# Covering a helical face of RelE with a nanobody

## The surface and the starting binder

The target is the addiction module toxin RelE from Candidatus Kaiserbacteria, possibly one domain of the full protein. RelE toxins are known for cutting messenger RNA and so shutting down protein synthesis. The binder, a nanobody, covers a mostly helical surface where greasy side chains sit among polar and charged ones, with a few strand and loop residues at the edge. All three of its binding loops (CDR1, CDR2 and CDR3) take part.

Everything here is computed: a structure prediction model supplied the poses and also judged whether each change helped, and nothing was tested in the lab. Residues are numbered straight along each chain as shown, not by an antibody scheme.

Target sequence: MYSIVSSHRFSRSLKKIQTSGTFSTSAASNFELIVICLKRGQAVLTTRRDHALASDMSAYRECHIKGDLLLVYRRFDSELIIELVDIGTHAQIFG

Starting binder sequence: EVQLVESGGGVVQPGGSLRLSCVASRIIPIPGSIAWYRQTPGNQRDWLATISIEGNRYYADSVKGRFTVSRDNAKNTVYLQMNSLRPEDTALYYCRDRVFDYWGQGTLVTVSS

Computed backbone of the complex, before any changes:
Amino acid sequence: MYSIVSSHRFSRSLKKIQTSGTFSTSAASNFELIVICLKRGQAVLTTRRDHALASDMSAYRECHIKGDLLLVYRRFDSELIIELVDIGTHAQIFG
Amino acid sequence: EVQLVESGGGVVQPGGSLRLSCVASRIIPIPGSIAWYRQTPGNQRDWLATISIEGNRYYADSVKGRFTVSRDNAKNTVYLQMNSLRPEDTALYYCRDRVFDYWGQGTLVTVSS
């Protein structure tokens, strides 16, 4: 239902964690499940602790892939688009 | 931009075998599941098989027992082994990334005498 688009920032961050070896098979599996839920317009599972970002970033949402590995995204309901904005640890994304 | 490339198609006799390859080359190692589809002219793409990042394998009933999907994550490659090929398996074969919905350009398989 929703189309996925990736920001340049997301693509660079994903490449970094893949090449550093910090993107495990289970993290990749979890990431896929999250993206599939987003495409379907389904609620992200509560175990992913999905929520809007605070304050000045409230248009963005974050959810947990595994441990401290996070996905930041936006949803455009009119266009049926999910934008993948960034991926990484809290320090890597917000630091 | 194309993130996946299929190869290994060709002409084979009925009862023969082919192995197709799907290589993901640009942004990341394959980030999740890869699915194989095939398409004949004038028809929608038909799902054939899926392999997860963990190696779980799923098949359409039409190919179960004849086709085997596998992956080599070190080579960032997914394979489709096709055995006992029939003329009705003639089609353009595609791999698809389930996360980003990238498609390859397709590789042609022709099964004929």

On the target, F10, L14, F31 and V35 are greasy, Q18, T25 and S29 are polar, and K15, E32, K39 and R40 carry charge. Each variant below is made from the parent, meaning the best design so far.

## CDR3 and CDR2, around K39 and A28

Problem: Does R98N make this nanobody a better binder? In the starting design, binder residue R98 in CDR3 lies against target I36, makes a backbone hydrogen bond to K39, and holds its positive charge close to R40, which is also positive.

Solution: Yes, it is predicted to, and R98N becomes the parent. N98 keeps the backbone hydrogen bond to K39 but gives up the contact with I36. Elsewhere, binder I27 now rests on K15. A likely reason for the gain is that asparagine, being neutral, removes the clash of like charges with R40.

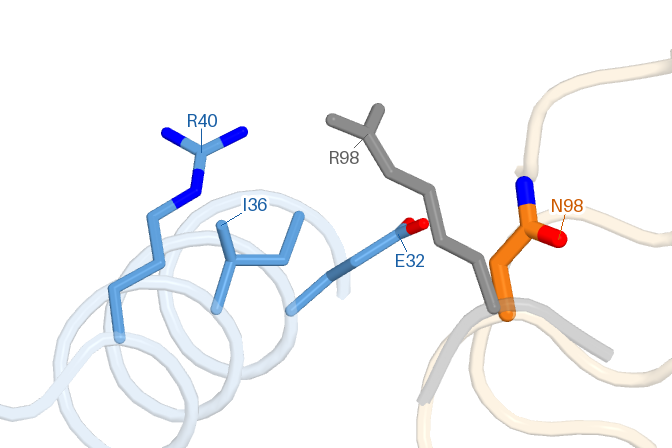
Close-up of R98N with target residues E32, I36 and R40; the old side chain is gray, the new one orange and the target blue. Only one of the repeated predictions is pictured each time, with dashes for its possible hydrogen bonds; a bond that most other predictions lack is treated as absent in the text.

Problem: Relative to the parent, is the I53M variant a tighter or a looser binder? I53 sits in CDR2, and its branched, greasy side chain nestles against target T25, A28 and S29.

Solution: Looser, by prediction, so the parent stays. M53 touches only A28, and I27 loses its contact with K15. Methionine is greasy too, but it is longer and more flexible, which probably makes it a poorer match for this shallow patch.

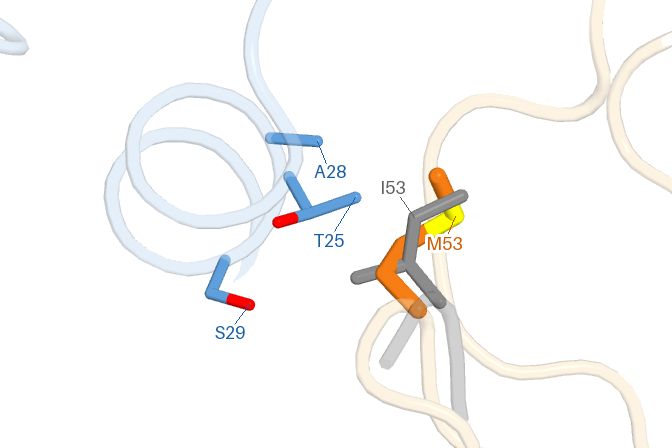
Close-up of I53M with target residues T25, A28 and S29.

Problem: Does D101G affect how the binder holds the target? D101, in CDR3, forms a salt bridge with target K39.

Solution: It seems to: predicted binding weakens greatly, and the parent is kept. G101 has no side chain and makes only the faintest contact with K39, while I27 again comes away from K15. The likeliest cause is the lost salt bridge, which leaves the lysine's charge without its partner.

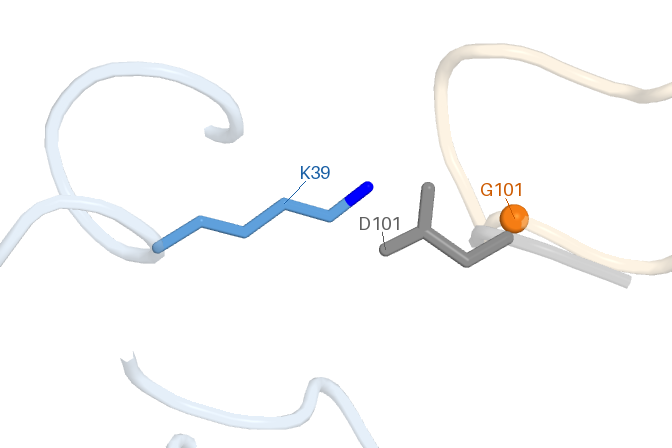
Close-up of D101G with target residue K39.

## CDR1, facing E32

Problem: Does S33W make this a better binder? S33 is a small CDR1 residue that hydrogen-bonds to target E32 twice over, once through its backbone and once through its side chain.

Solution: No, a much worse one, according to the model. The parent stands. The prediction no longer settles on a reliable placement for W33, so its contacts can't be read. Tryptophan is far larger than serine, and a plausible explanation is that there is no room for it here.

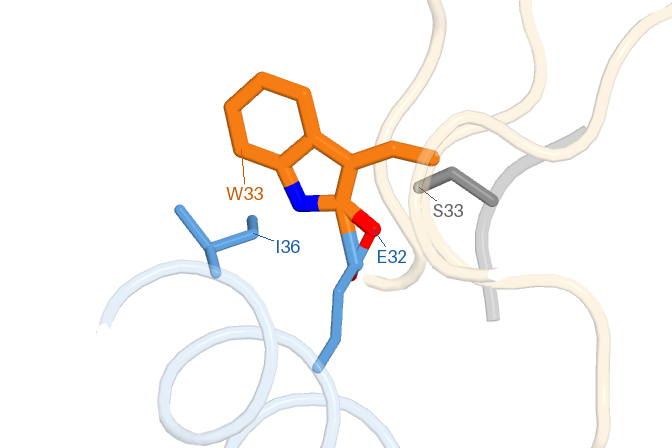
Close-up of S33W with target residues E32 and I36.

Problem: With S33R, is the variant a tighter or a looser binder than the parent? The serine being replaced is the same one, with its two hydrogen bonds to E32. Arginine would bring a positive charge toward that acidic residue.

Solution: Much looser, the model predicts, and the parent is unchanged. Again the pose is too uncertain to interpret. Opposite charges should attract, so charge alone would not foretell this; as with tryptophan, the side chain's size is the more likely obstacle.

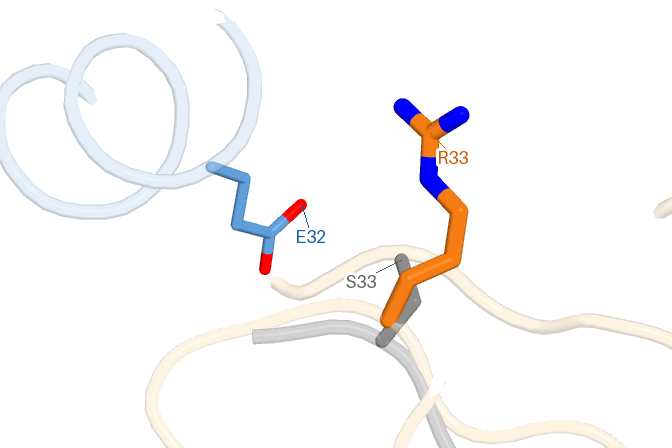
Close-up of S33R with target residue E32.

## CDR3, between F31 and K39

Problem: How does V99L affect binding? V99 fits among target F31, E32 and V35, and its backbone hydrogen-bonds to K39.

Solution: It appears to weaken it severely, in the model's estimate, so V99 remains in the parent. No trustworthy position emerges for L99. Leucine is just as greasy as valine but one carbon longer, which suggests that the fit here is tight and that shape matters as well as greasiness.

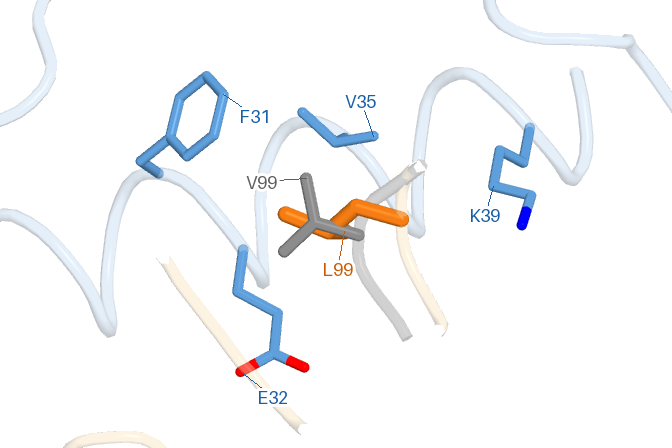
Close-up of V99L with target residues F31, E32, V35 and K39.

Problem: Does N98D make the nanobody a better binder? In the parent, N98 reaches the target through its backbone hydrogen bond to K39. Aspartate is almost the same size as asparagine but carries a negative charge.

Solution: No, a far worse one by prediction, and N98 is retained. The model gives no dependable pose for D98. Repulsion from nearby E32 may contribute, but K39 and R40 are positive and would be expected to welcome an acid, so the contacts do not really explain the result.

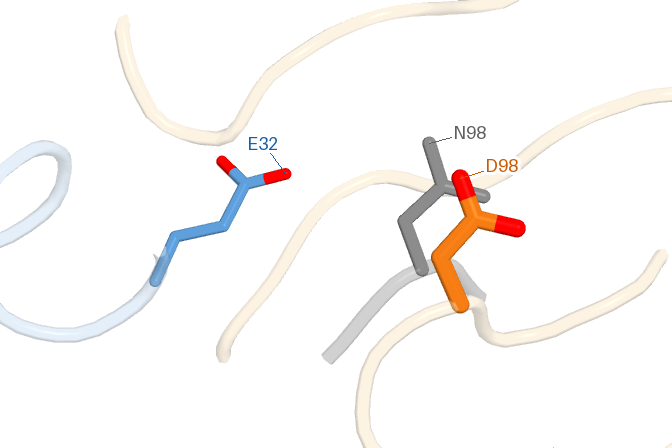
Close-up of N98D with target residue E32.

## CDR1 and CDR2, from F23 to E32

Problem: Is the P31R variant a tighter or a looser binder than the parent? P31, in CDR1, lies at the margin of contact with target Q18, F23 and A28.

Solution: Looser by a wide margin, the model predicts, and the parent holds. R31 grazes the same three residues, so the listed contacts do not account for so large a drop. One possibility is that a long, charged side chain is poorly suited to a spot beside greasy F23.

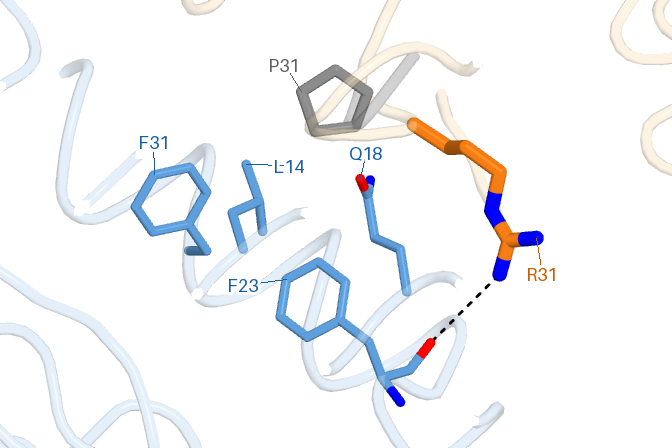
Close-up of P31R with target residues L14, Q18, F23 and F31.

Problem: Does I53N change how the binder grips the target? I53 is the CDR2 residue resting on T25, A28 and S29. Asparagine is a little smaller and polar.

Solution: It seems to: binding is predicted to weaken, and I53 stays in the parent. N53 still touches A28, and its side chain gains a hydrogen bond to that residue's backbone, but the contacts with T25 and S29 are gone. The new bond probably doesn't repay the loss of greasy contact.

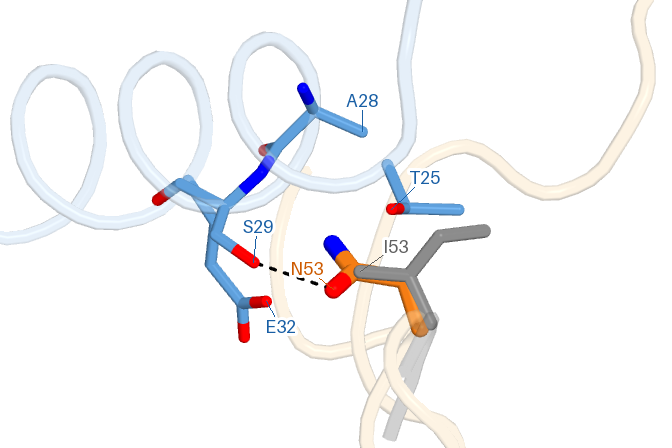
Close-up of I53N with target residues T25, A28, S29 and E32.

Problem: Does S33T make this a better binder? S33 bonds to E32 through both backbone and side chain. Threonine keeps the hydroxyl group and adds one methyl.

Solution: No, a worse one in the model's view, so serine is kept. T33 preserves both hydrogen bonds to E32, so they can't explain the loss. The extra methyl may crowd a tight space, in line with the trouble that larger side chains meet here.

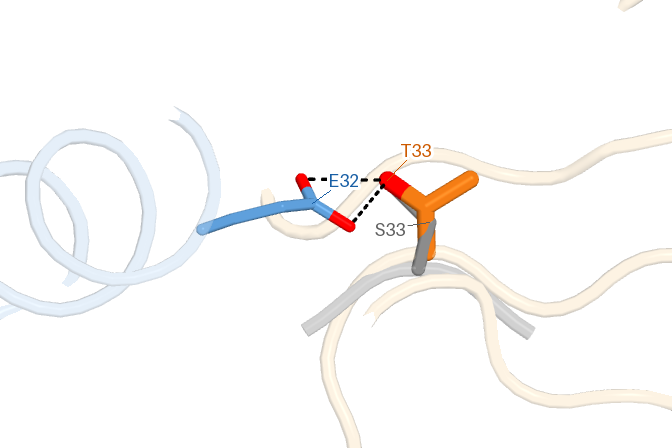
Close-up of S33T with target residue E32.

## CDR1, beside Q18

Problem: Relative to the parent, is the P29R variant tighter or looser? P29, in CDR1, lies against target Q18 and makes a backbone hydrogen bond to it.

Solution: Tighter, the model predicts, and P29R joins the parent. R29 keeps the backbone bond, but the side-chain contact with Q18 disappears, as does the one between I27 and K15. The contacts therefore show losses and no gain. Perhaps a long, charged side chain is simply more at ease in this polar setting.

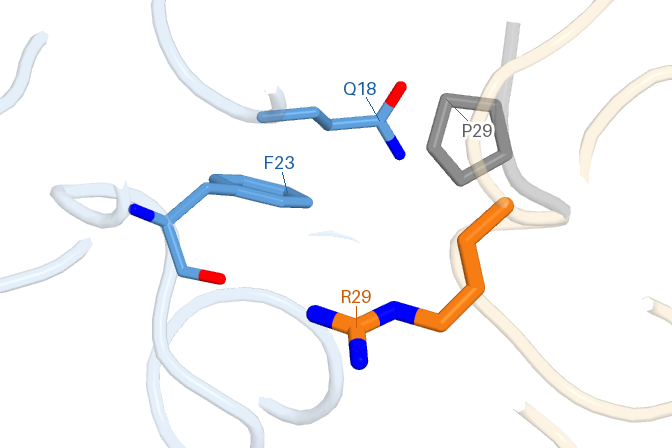
Close-up of P29R with target residues Q18 and F23.

Problem: Does R29K affect binding? In the new parent, R29 holds Q18 by its backbone alone. Lysine is also long and positively charged.

Solution: It doesn't appear to; predicted affinity is about the same, and the parent keeps arginine. K29 makes the same backbone hydrogen bond to Q18. With the charge and the bond both preserved, a similar result is reasonable.

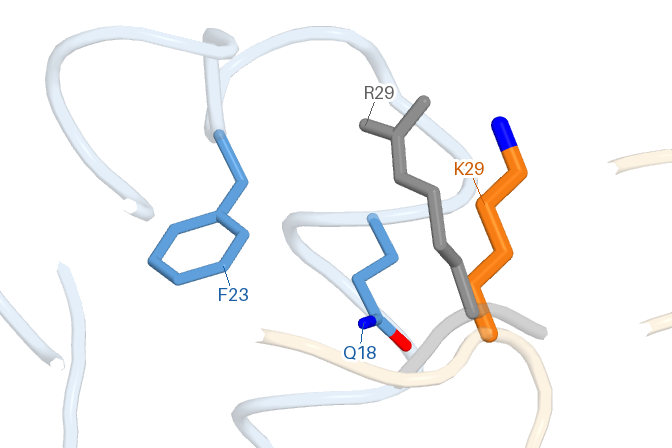
Close-up of R29K with target residues Q18 and F23.

## CDR2 and its neighbors

Problem: Do I34V, E54N and Y58D together make a better binder? In the parent, E54 in CDR2 lies against target T25. I34 in CDR1 and Y58 in CDR2 have no steady contact with the target.

Solution: Yes, by prediction, and all three substitutions enter the parent. N54 only brushes S29, while V34 and D58 still make no steady contact. Nothing in the contacts explains the improvement, and because the changes arrived together, none of them can be given the credit.

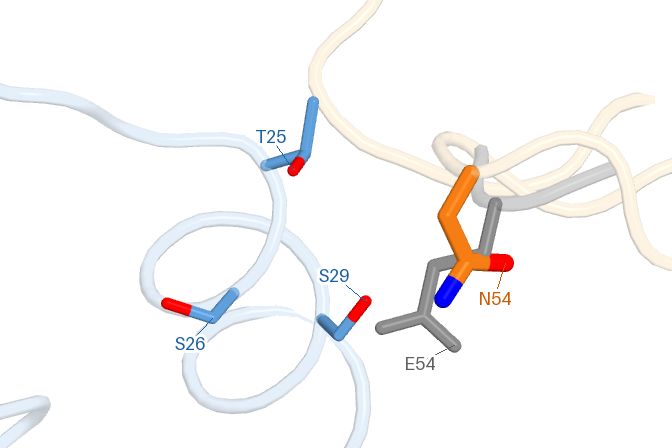
Close-up of E54N with target residues T25, S26 and S29.

Problem: Is the variant with V34I, I53V and N54S a tighter or a looser binder than this parent? V34 has no steady contact, I53 covers T25, A28 and S29, and N54 skims S29.

Solution: Neither; its predicted affinity matches the parent's, which is kept. V53 rests on A28 and S29, S54 lightly meets T25, and I34 stays clear of the target. Valine is branched and greasy like isoleucine, which may be why the patch tolerates it, though offsetting effects can't be excluded.

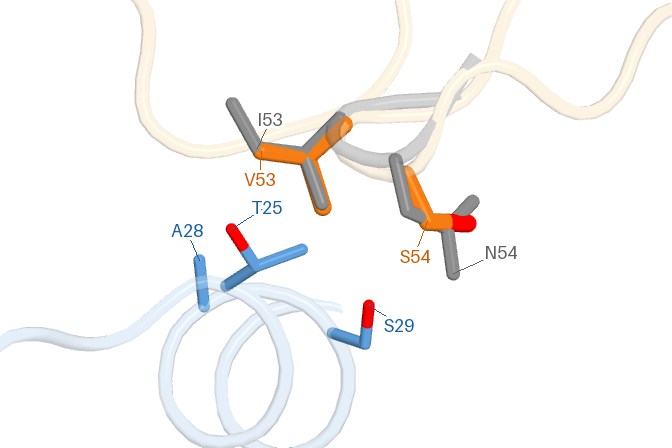
Close-up of I53V and N54S with target residues T25, A28 and S29.

Problem: How do I28V, I53L and V99P together affect binding? I28 in CDR1 rests on target K15 and Q18, I53 covers T25, A28 and S29, and V99 sits among F31, E32 and V35 with its backbone bonded to K39.

Solution: They seem to weaken it drastically, the model predicts, and the parent stays. None of the three new residues has a reliable pose. Proline stiffens the chain, so V99P is a natural suspect at a position where leucine also fares badly, but this variant cannot separate the three effects.

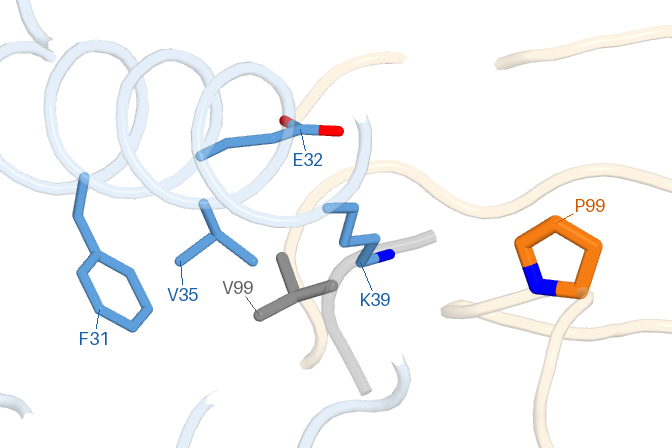
Close-up of V99P, laid onto the earlier design's pose, with target residues F31, E32, V35 and K39.

Problem: Does I53V alone make a better binder? I53 has its usual contacts with T25, A28 and S29, and valine is shorter by one carbon.

Solution: No, it's predicted to be no different, so isoleucine remains. V53 keeps A28 and S29 but loses T25. That the change costs so little suggests that a compact, branched, greasy side chain is enough here.

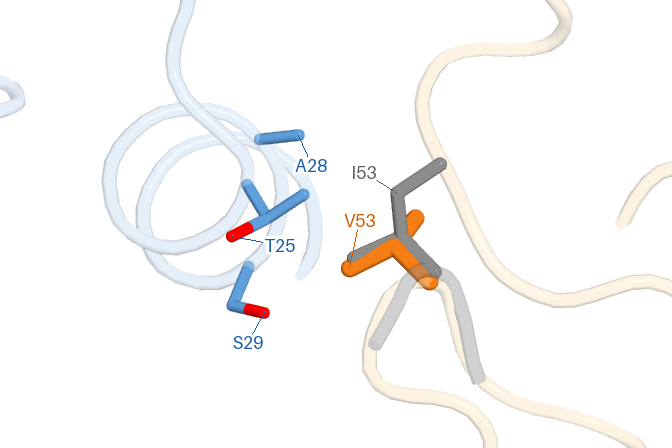
Close-up of I53V with target residues T25, A28 and S29.

Problem: Is the R57K variant tighter or looser than the parent? R57 is in CDR2 but has no steady contact with the target.

Solution: Neither, in the model's estimate, and R57 is kept. K57 has no steady contact either. A substitution that keeps the positive charge, away from the interface, would be expected to matter little.

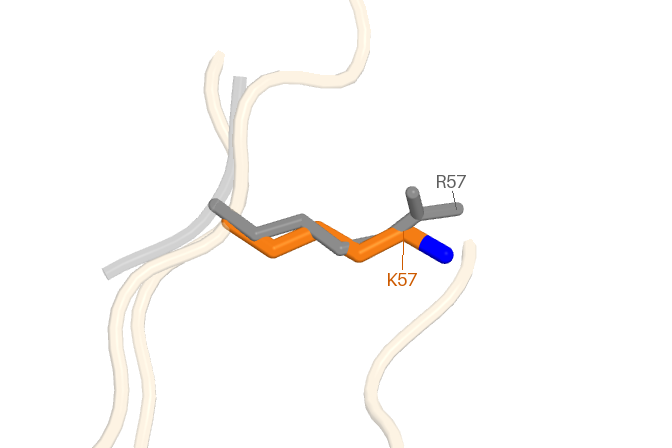
Close-up of R57K, where no target residue is close enough to be drawn.

## CDR1, CDR2 and CDR3 together

Problem: Do V34I, I53V and N98R, made together, affect binding? V34 has no steady contact, I53 covers T25, A28 and S29, and N98 bonds to K39 through its backbone.

Solution: They don't appear to; predicted affinity is about level, and the parent stands. V53 covers the same three residues, I34 remains out of contact, and R98 keeps the backbone bond while again bringing its charge close to R40. That charge might be expected to cost something, but no cost shows in this combination, and the contacts don't say why.

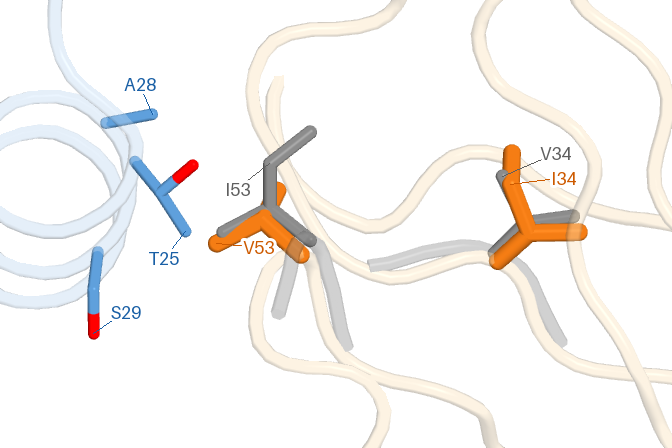
Close-up of I53V and V34I with target residues T25, A28 and S29.

## The best design

The best design overall is the parent carrying R98N, P29R, I34V, E54N and Y58D. It is predicted to bind far better than the starting nanobody, with a confidently modelled interface.

Final binder sequence: EVQLVESGGGVVQPGGSLRLSCVASRIIRIPGSVAWYRQTPGNQRDWLATISINGNRDYADSVKGRFTVSRDNAKNTVYLQMNSLRPEDTALYYCRDNVFDYWGQGTLVTVSS

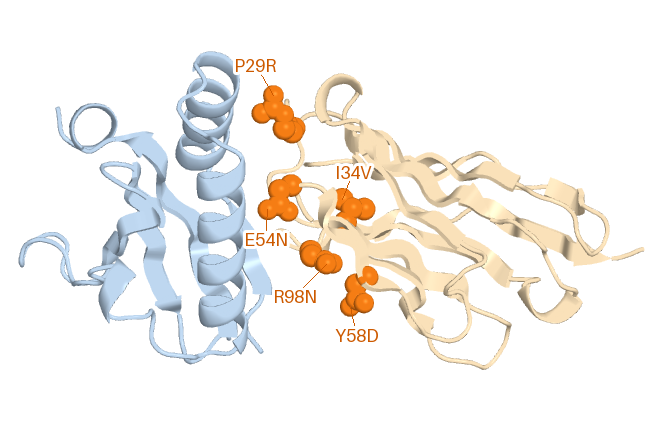
The whole final complex, with the target in pale blue, the binder in pale orange, and the side chains that differ from the start as orange spheres.

## What this target wants from a binder

The predictions favor keeping a few anchors in place. Position 101 needs an acid to pair with K39, since glycine there is predicted to be very costly. Position 99 wants valine, small and greasy, among F31, E32 and V35; leucine fails there, and proline fails in company with other changes. Position 33 wants serine, bonded to E32: even threonine is predicted to be worse, and tryptophan and arginine much worse.

Position 53 favors a compact, branched, greasy residue over T25, A28 and S29. Isoleucine and valine look equivalent, while methionine and asparagine fall behind. F100 also lies against greasy F10 and L84 in the final model, but it was never varied, so its importance is only inferred.

Toward the edge, position 29 favors a long positive side chain, arginine or lysine, over proline, whereas position 31 disfavors arginine. At position 98, asparagine is predicted to beat arginine in the starting design, yet arginine returns without penalty alongside other changes later; aspartate is the one to avoid. The gain from changing positions 34, 54 and 58 belongs to the set, and its source remains open.